# Editing a minibinder against ribosomal protein bL17

The starting design is a 67-residue minibinder with three helices, all resting against its target, the bacterial large ribosomal subunit protein bL17.

Target sequence: MRHNKSGRRLGRKPDHRQHMMQNMVTSFFEHERIITTVTRAKELRKLIDKMITLGKRGDLHARRQVLRVIHDQNIVVKLFEMIAPRYTNRPGGYTRIIKLENRQGDNAPMAVIELVEEGFEAKQKDDTDTSAEVVAEKTADSATA

Starting design: QTFDEQLIESFASYSKEELKEYLFDYELMLEAVEEKFKEEPGNKYYLSRVKEFEKMIKMIKDYLENN

Here is the predicted structure of the unmutated complex.
Amino acid sequence: MRHNKSGRRLGRKPDHRQHMMQNMVTSFFEHERIITTVTRAKELRKLIDKMITLGKRGDLHARRQVLRVIHDQNIVVKLFEMIAPRYTNRPGGYTRIIKLENRQGDNAPMAVIELVEEGFEAKQKDDTDTSAEVVAEKTADSATA
Amino acid sequence: QTFDEQLIESFASYSKEELKEYLFDYELMLEAVEEKFKEEPGNKYYLSRVKEFEKMIKMIKDYLENN
């Protein structure tokens, strides 16, 4: 029974912070990385991970939810057809945040947020002994002997 | 009231320091996409992103100058 006092969402009026976050998410999927402050990167990661999870579902409902955030259709196609399939075997945590040097002058704590390389971490997945003879296994299982 | 006018109204909910941070993020995004656009000058997607970021930067700068 958590508190619910001011749980009312802001109206549907456009808000600059939300709009900027949507722009940043779109740029992130275009470039697969983005440079910003550490604080902004942590905020952005939550939305990025949600978008990839929706991309992995691939159904019409998921696509509609993504379109509420990413309004560019080319980027939505890229998310669903190119990016999300990389993470079929990963339940979450699709990004990493890498701290950079603080900027000179304003000393802002900077970071790169980028996609995690799923296929790279799964070395040996293309080893011939791993991918060999799936047909043989299936035949053995379905034998009526 | 247009979408852009509603965005500008929302600036009043933020401090000048917050708006300057947003300006900083837009300027970084603009710089990155301009580099891509220079490499592919006919790319309509990069052009649209350049225009969007330039618009947002102008809106924030104009607000900061008037307030």
């Amino acid at each position: 029974m958590r508190h619910n006092k001011s749980g009312r969402r802001l109206g549907r009026k456009p808000d600059h912070r939300q709009h900027m976050m949507q722009n940043m998410v779109t740029s992130f999927f275009e470039h697969e990385r983005i440079i910003t402050t550490v604080t902004r990167a942590k905020e952005l990661r939550k939305l990025i991970d949600k978008m990839i999870t929706l991309g992995k579902r691939g159904d019409l409902h998921a696509r509609r939810q993504v379109l509420r955030v990413i309004h560019d259709q080319n980027i939505v196609v890229k998310l669903f057809e190119m990016i999300a399939p990389r993470y079929t075997n990963r339940p979450g945590g699709y990004t990493r945040i890498i701290k950079l040097e603080n900027r000179q002058g304003d000393n802002a704590p900077m970071a790169v947020i980028e996609l995690v390389e799923e296929g790279f971490e799964a070395k040996q997945k293309d080893d011939t002994d791993t991918s060999a003879e799936v047909v043989a296994e299936k035949t053995a299982d379905s034998a009526t002997a | 009231q247009t979408f852009d006018e509603q965005l500008i109204e929302s600036f009043a909910s933020y401090s000048k320091e917050e708006l300057k941070e947003y300006l900083f993020d837009y300027e970084l995004m603009l710089e990155a996409v301009e580099e891509k656009f220079k490499e592919e000058p006919g790319n309509k997607y990069y052009l649209s992103r350049v225009k969007e970021f330039e618009k947002m930067i102008k809106m924030i700068k104009d607000y900061l100058e008037n307030n």

The binder's first helix lies near the target's Pro14 and His16, its second runs across Met20 toward Ile35, and its third faces Asn23 and Glu30. All structures and changes in binding here are computed, not measured.

Each variant is built from and compared with the incumbent, the best design so far. Edited residues are the binder's, and the partners they touch are the target's.

## F11D

Problem: Phe11, in the first helix, packs against His16. Does F11D improve on the incumbent?

Solution: No, predicted binding declines sharply. The variant has no reliable placement on the target. A small, charged aspartate probably cannot replace a ring against histidine.

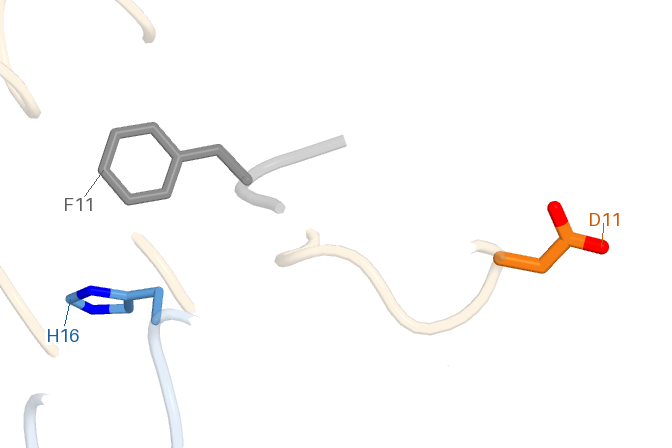
F11D beside His16, with the old side chain gray, the new one orange and target residues blue. Here and below, any dashes link polar atoms that lie close in one sampled model; the text follows the consensus of the predictions, so the two can differ.

## F3I

Problem: Phe3, near the first helix's start, rests on Pro14 and His19. Gain, loss or no change from F3I?

Solution: A large predicted loss. Ile3 keeps Pro14 but loses His19, probably lacking the ring's reach.

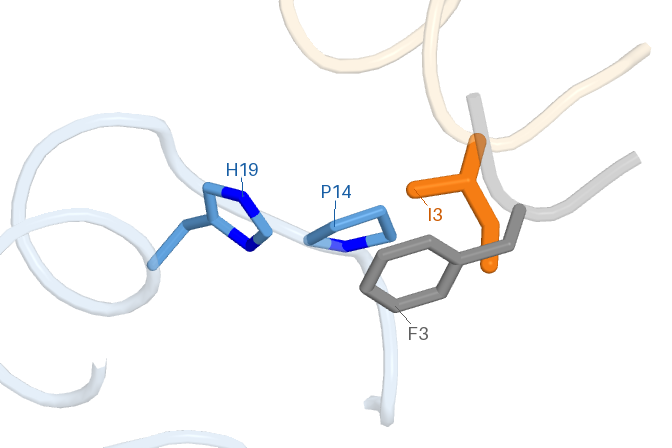
F3I with the target's Pro14 and His19.

## F24H

Problem: Phe24, in the second helix, covers Thr37, Arg103 and Met110. Does the F24H variant retain less affinity than the incumbent?

Solution: Yes, it is predicted to retain far less. His24 only grazes Arg103 and Asp106. The smaller, more polar ring seems to cover this patch poorly.

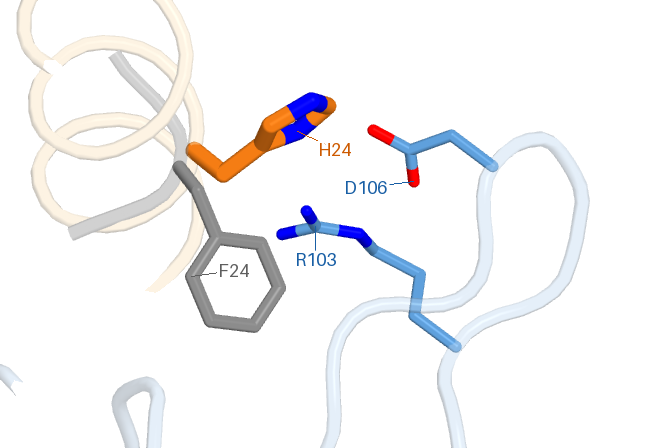
F24H with the target's Arg103 and Asp106.

## R49W

Problem: Arg49, in the third helix, touches Thr26 and hydrogen-bonds to Ser27 and to Asn23, including its backbone. What is R49W likely to do to binding?

Solution: Likely diminish it greatly. No dependable complex emerges, presumably because rigid tryptophan cannot reproduce arginine's several hydrogen bonds.

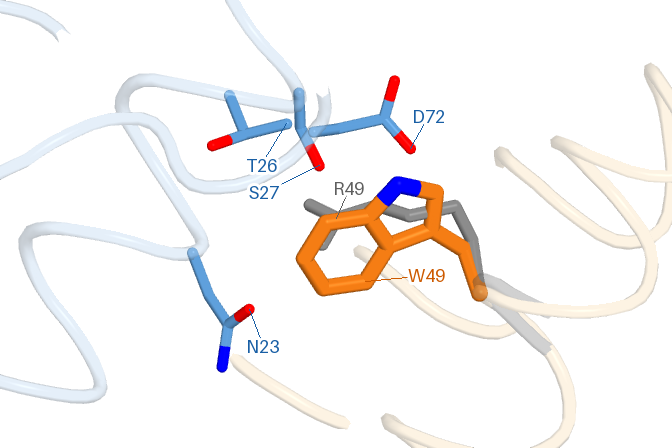
R49W with the target's Asn23, Thr26, Ser27 and Asp72.

## F11Q

Problem: Phe11 lies against His16. Can I order F11Q without worrying about losing binding?

Solution: No, binding likely drops steeply, and the binder's position becomes uncertain. Glutamine is neutral, so aspartate's charge was probably not the whole trouble: both lack a ring.

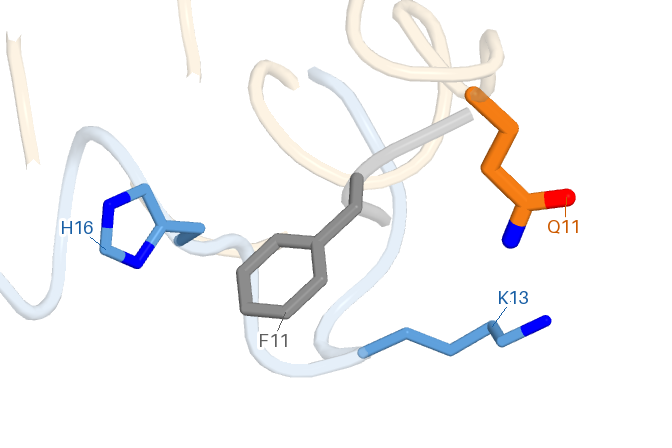
F11Q with the target's Lys13 and His16.

## F24K+L28F

Problem: In the second helix, Phe24 meets Thr37, Arg103 and Met110, while Leu28 meets Ile35. Can F24K+L28F out-bind the incumbent?

Solution: No, it is predicted to fall far short, with no trustworthy pose. Lysine may repel Arg103, or phenylalanine may crowd Ile35; their effects cannot be separated.

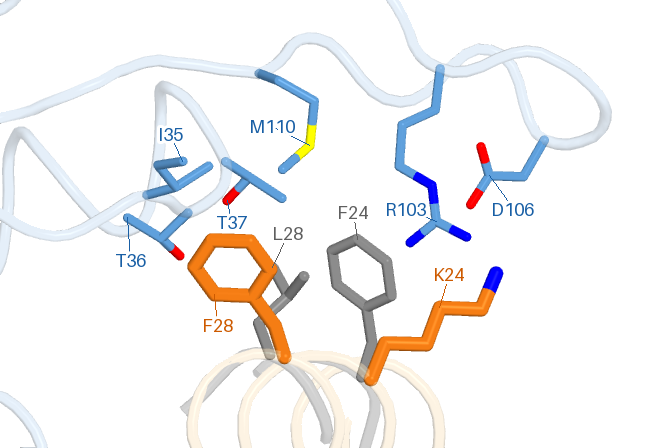
F24K+L28F with the target's Ile35, Thr37, Arg103 and Met110.

## F11I+R49L

Problem: Phe11 touches His16, and Arg49 engages Asn23, Thr26 and Ser27. Does F11I+R49L bind better than the incumbent?

Solution: No, modelled binding declines greatly. The binder sits differently, with Leu49 against Arg90 and Ile11 lacking a stable partner. Losing the ring, the hydrogen bonds or both could be responsible.

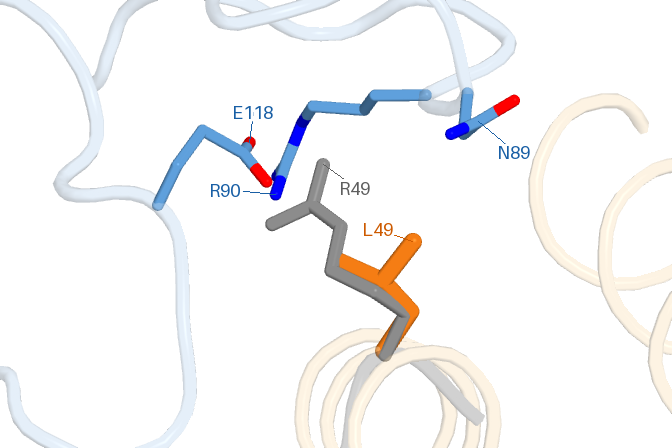
R49L with the target's Asn89, Arg90 and Glu118.

## Y22F

Problem: Tyr22, in the second helix, nestles among His16, Arg17, Met20 and Arg40. Gain, loss or no change from Y22F?

Solution: A large predicted gain, and this variant becomes the incumbent. Phe22 keeps all the same partners, so contacts alone do not explain it. Tyrosine's hydroxyl makes no hydrogen bond to the target, and removing it may spare the cost of burying a polar group.

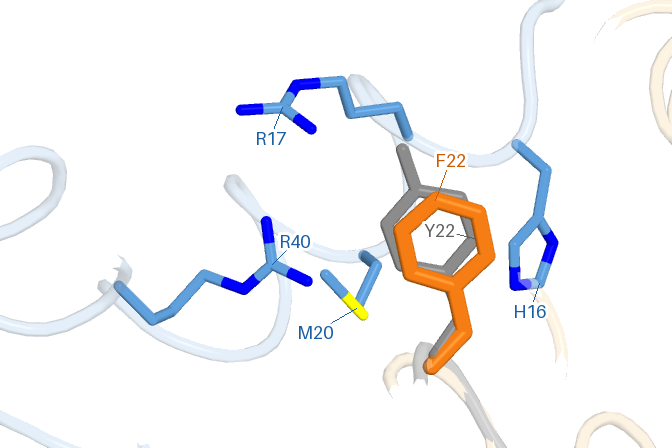
Y22F with the target's His16, Arg17, Met20 and Arg40.

## F24H, with Phe22 in place

Problem: Phe24 now lies against Arg103 and Met110. Does F24H leave less affinity than the incumbent has?

Solution: Yes, far less is predicted. The binder shifts, His24 finds no lasting contact, and the binder's Tyr26 loses the target's Asn23. Histidine again seems a poor cover for this patch.

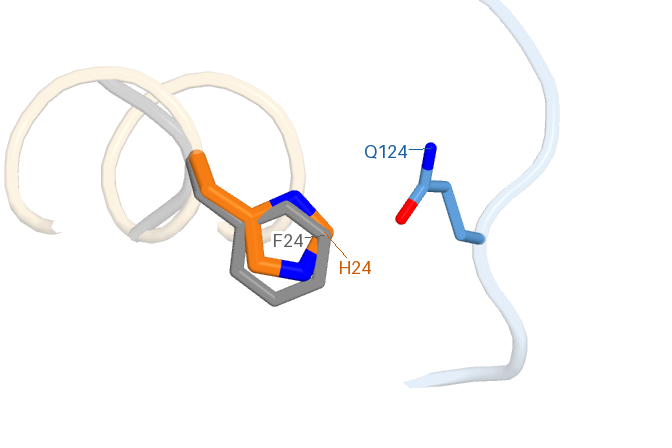
F24H with the target's Gln124.

## F3Y+F24H

Problem: Phe3 touches Pro14 and His19; Phe24 touches Arg103 and Met110. What is F3Y+F24H likely to do to binding?

Solution: Likely weaken it severely. Tyr3 hydrogen-bonds to His19 and trades Pro14 for His16, while His24 hydrogen-bonds to Arg103 but misses Met110. F24H is damaging alone, making it the likelier cause.

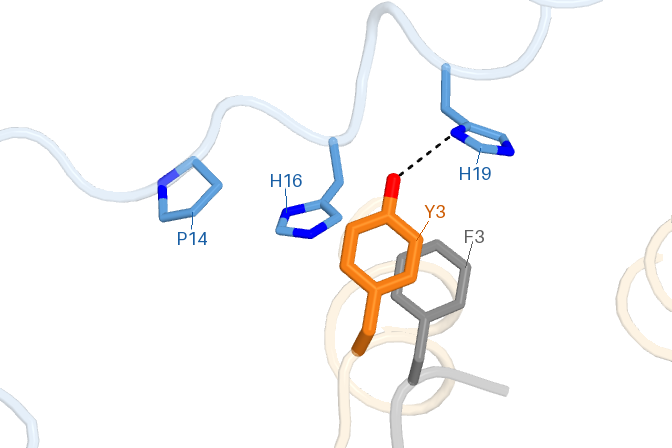
F3Y with the target's Pro14, His16 and His19.

## Y26M

Problem: Tyr26, in the second helix, packs against His16, Met20 and Asn23, also hydrogen-bonding to the last. Can I order Y26M without risking binding?

Solution: No, a steep drop is expected, and no convincing pose forms. Methionine offers neither a broad ring nor a hydroxyl, and either may matter here.

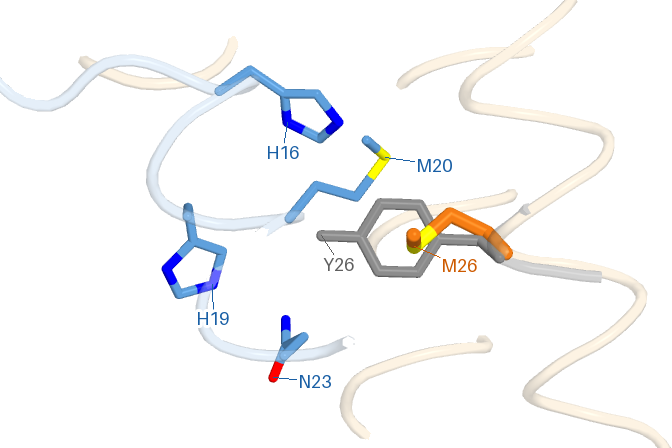
Y26M with the target's His16, His19, Met20 and Asn23.

## F3Y+F24L

Problem: Phe3 sits on Pro14 and His19, and Phe24 on Arg103 and Met110. Can F3Y+F24L out-bind the incumbent?

Solution: No, the prediction leaves it far behind. The binder shifts, and neither new residue holds a consistent contact. Leucine may lack the flat face that suits arginine, though its effect is not isolated.

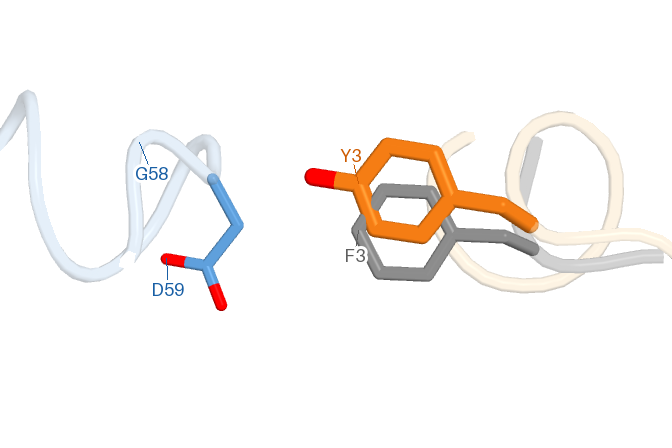
F3Y with the target's Gly58 and Asp59.

## F3Y+F11Y

Problem: In the first helix, Phe3 contacts Pro14 and His19, and Phe11 contacts His16. Does F3Y+F11Y improve on the incumbent?

Solution: Yes, predicted binding improves, and both edits join the incumbent. The rings keep their partners, and Tyr3 adds a hydrogen bond to His19. That bond plausibly helps, but neither edit can take sole credit.

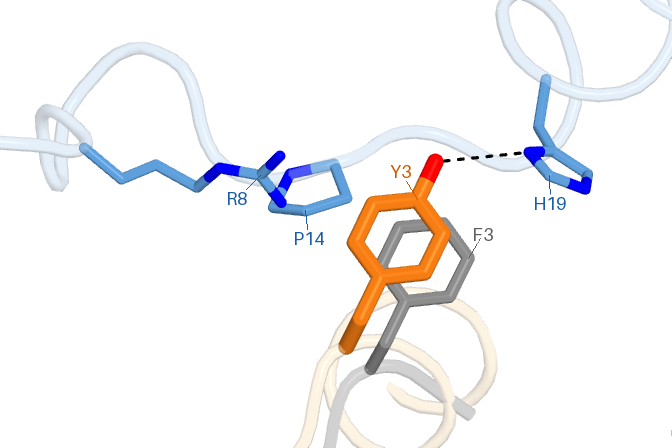
F3Y with the target's Arg8, Pro14 and His19.

## Y3I+F24D

Problem: Tyr3 rests on Pro14 and His19, hydrogen-bonding to the latter; Phe24 covers Arg103 and Met110. Gain, loss or no change from Y3I+F24D?

Solution: Essentially no predicted change, so the incumbent stays. Ile3 touches only Pro14. Asp24 loses Met110 but forms a salt bridge with Arg103, near the like-charged Asp106, while the binder's Glu21 loses its own bridge to Arg103. Asp24's charge pairing may offset lost packing, but the contacts do not fully explain the tie.

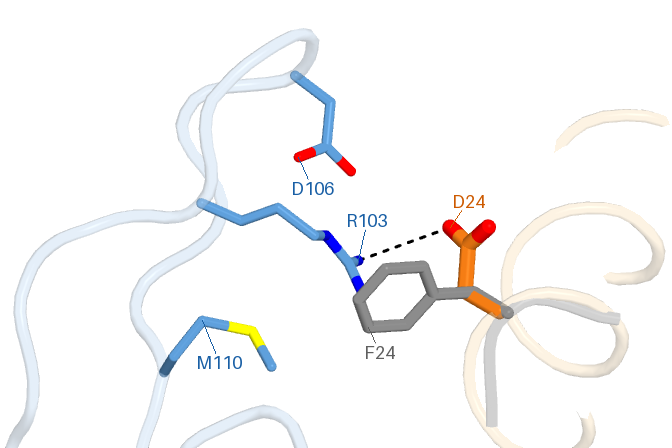
F24D with the target's Arg103, Asp106 and Met110.

## F53S

Problem: Phe53, in the third helix, leans on Asn23. Does the F53S variant retain less affinity than the incumbent?

Solution: Yes, much less in the prediction. Ser53 makes no persistent contact, and the binder's Arg49 loses its hydrogen bond to the target's Ser27. The ring may support that neighboring polar network.

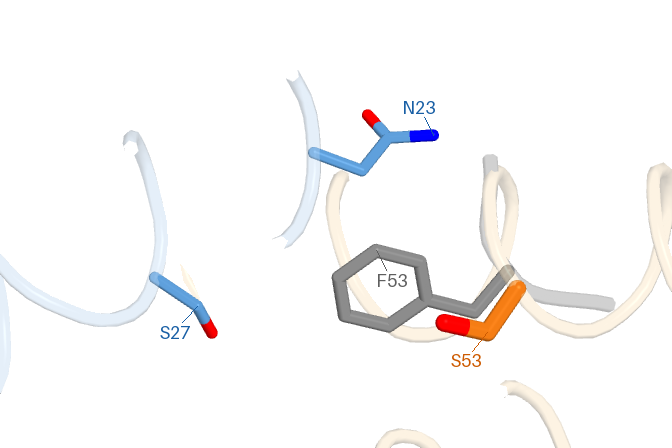
F53S with the target's Asn23 and Ser27.

## F22L+K36Y

Problem: In the second helix, Phe22 sits among His16, Arg17, Met20 and Arg40, and Lys36 touches His31. What is F22L+K36Y likely to do to binding?

Solution: Likely reduce it drastically, leaving no credible placement. Leucine may underfill the ring's site, or tyrosine may fit badly beside His31; either edit could be responsible.

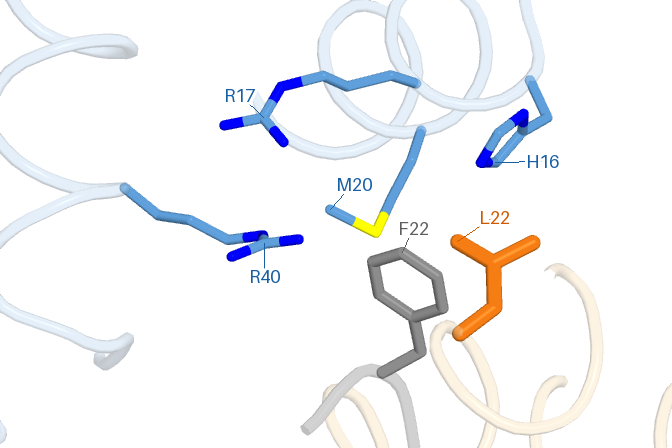
F22L with the target's His16, Arg17, Met20 and Arg40.

## The final design

The best design carries F3Y+F11Y+Y22F. It has a confidently modelled interface and is predicted to bind far better than the start.

Final sequence: QTYDEQLIESYASYSKEELKEFLFDYELMLEAVEEKFKEEPGNKYYLSRVKEFEKMIKMIKDYLENN

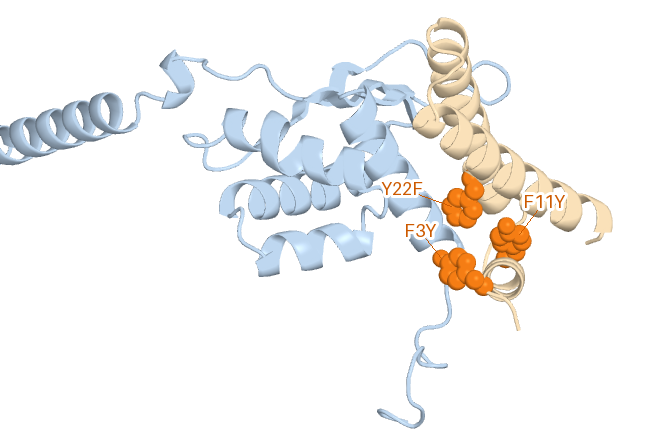
The final complex, with the target pale blue, the binder pale orange and side chains changed from the start as orange spheres.

## What this target wants

The predictions favor aromatic binder side chains along the target's Pro14 to Asn23 stretch: Phe22 against Met20 and its neighbors, Tyr26 and Phe53 at Asn23, and the pair Tyr3 and Tyr11 at His19 and His16. They also favor keeping the binder's Arg49 for hydrogen bonds to the target's Asn23 and Ser27. Binder position 24, facing Arg103, suits phenylalanine, though aspartate ties when combined with Y3I.

The unedited Asp25 and Tyr46 of the binder supply a salt bridge to the target's Arg40 and a hydrogen bond to its Glu30, respectively, but their importance is untested.

On the binder, the predictions argue against restoring the hydroxyl at 22, placing histidine at 24, replacing Arg49 with a hydrophobic residue, or giving up the rings at 11, 26 and 53.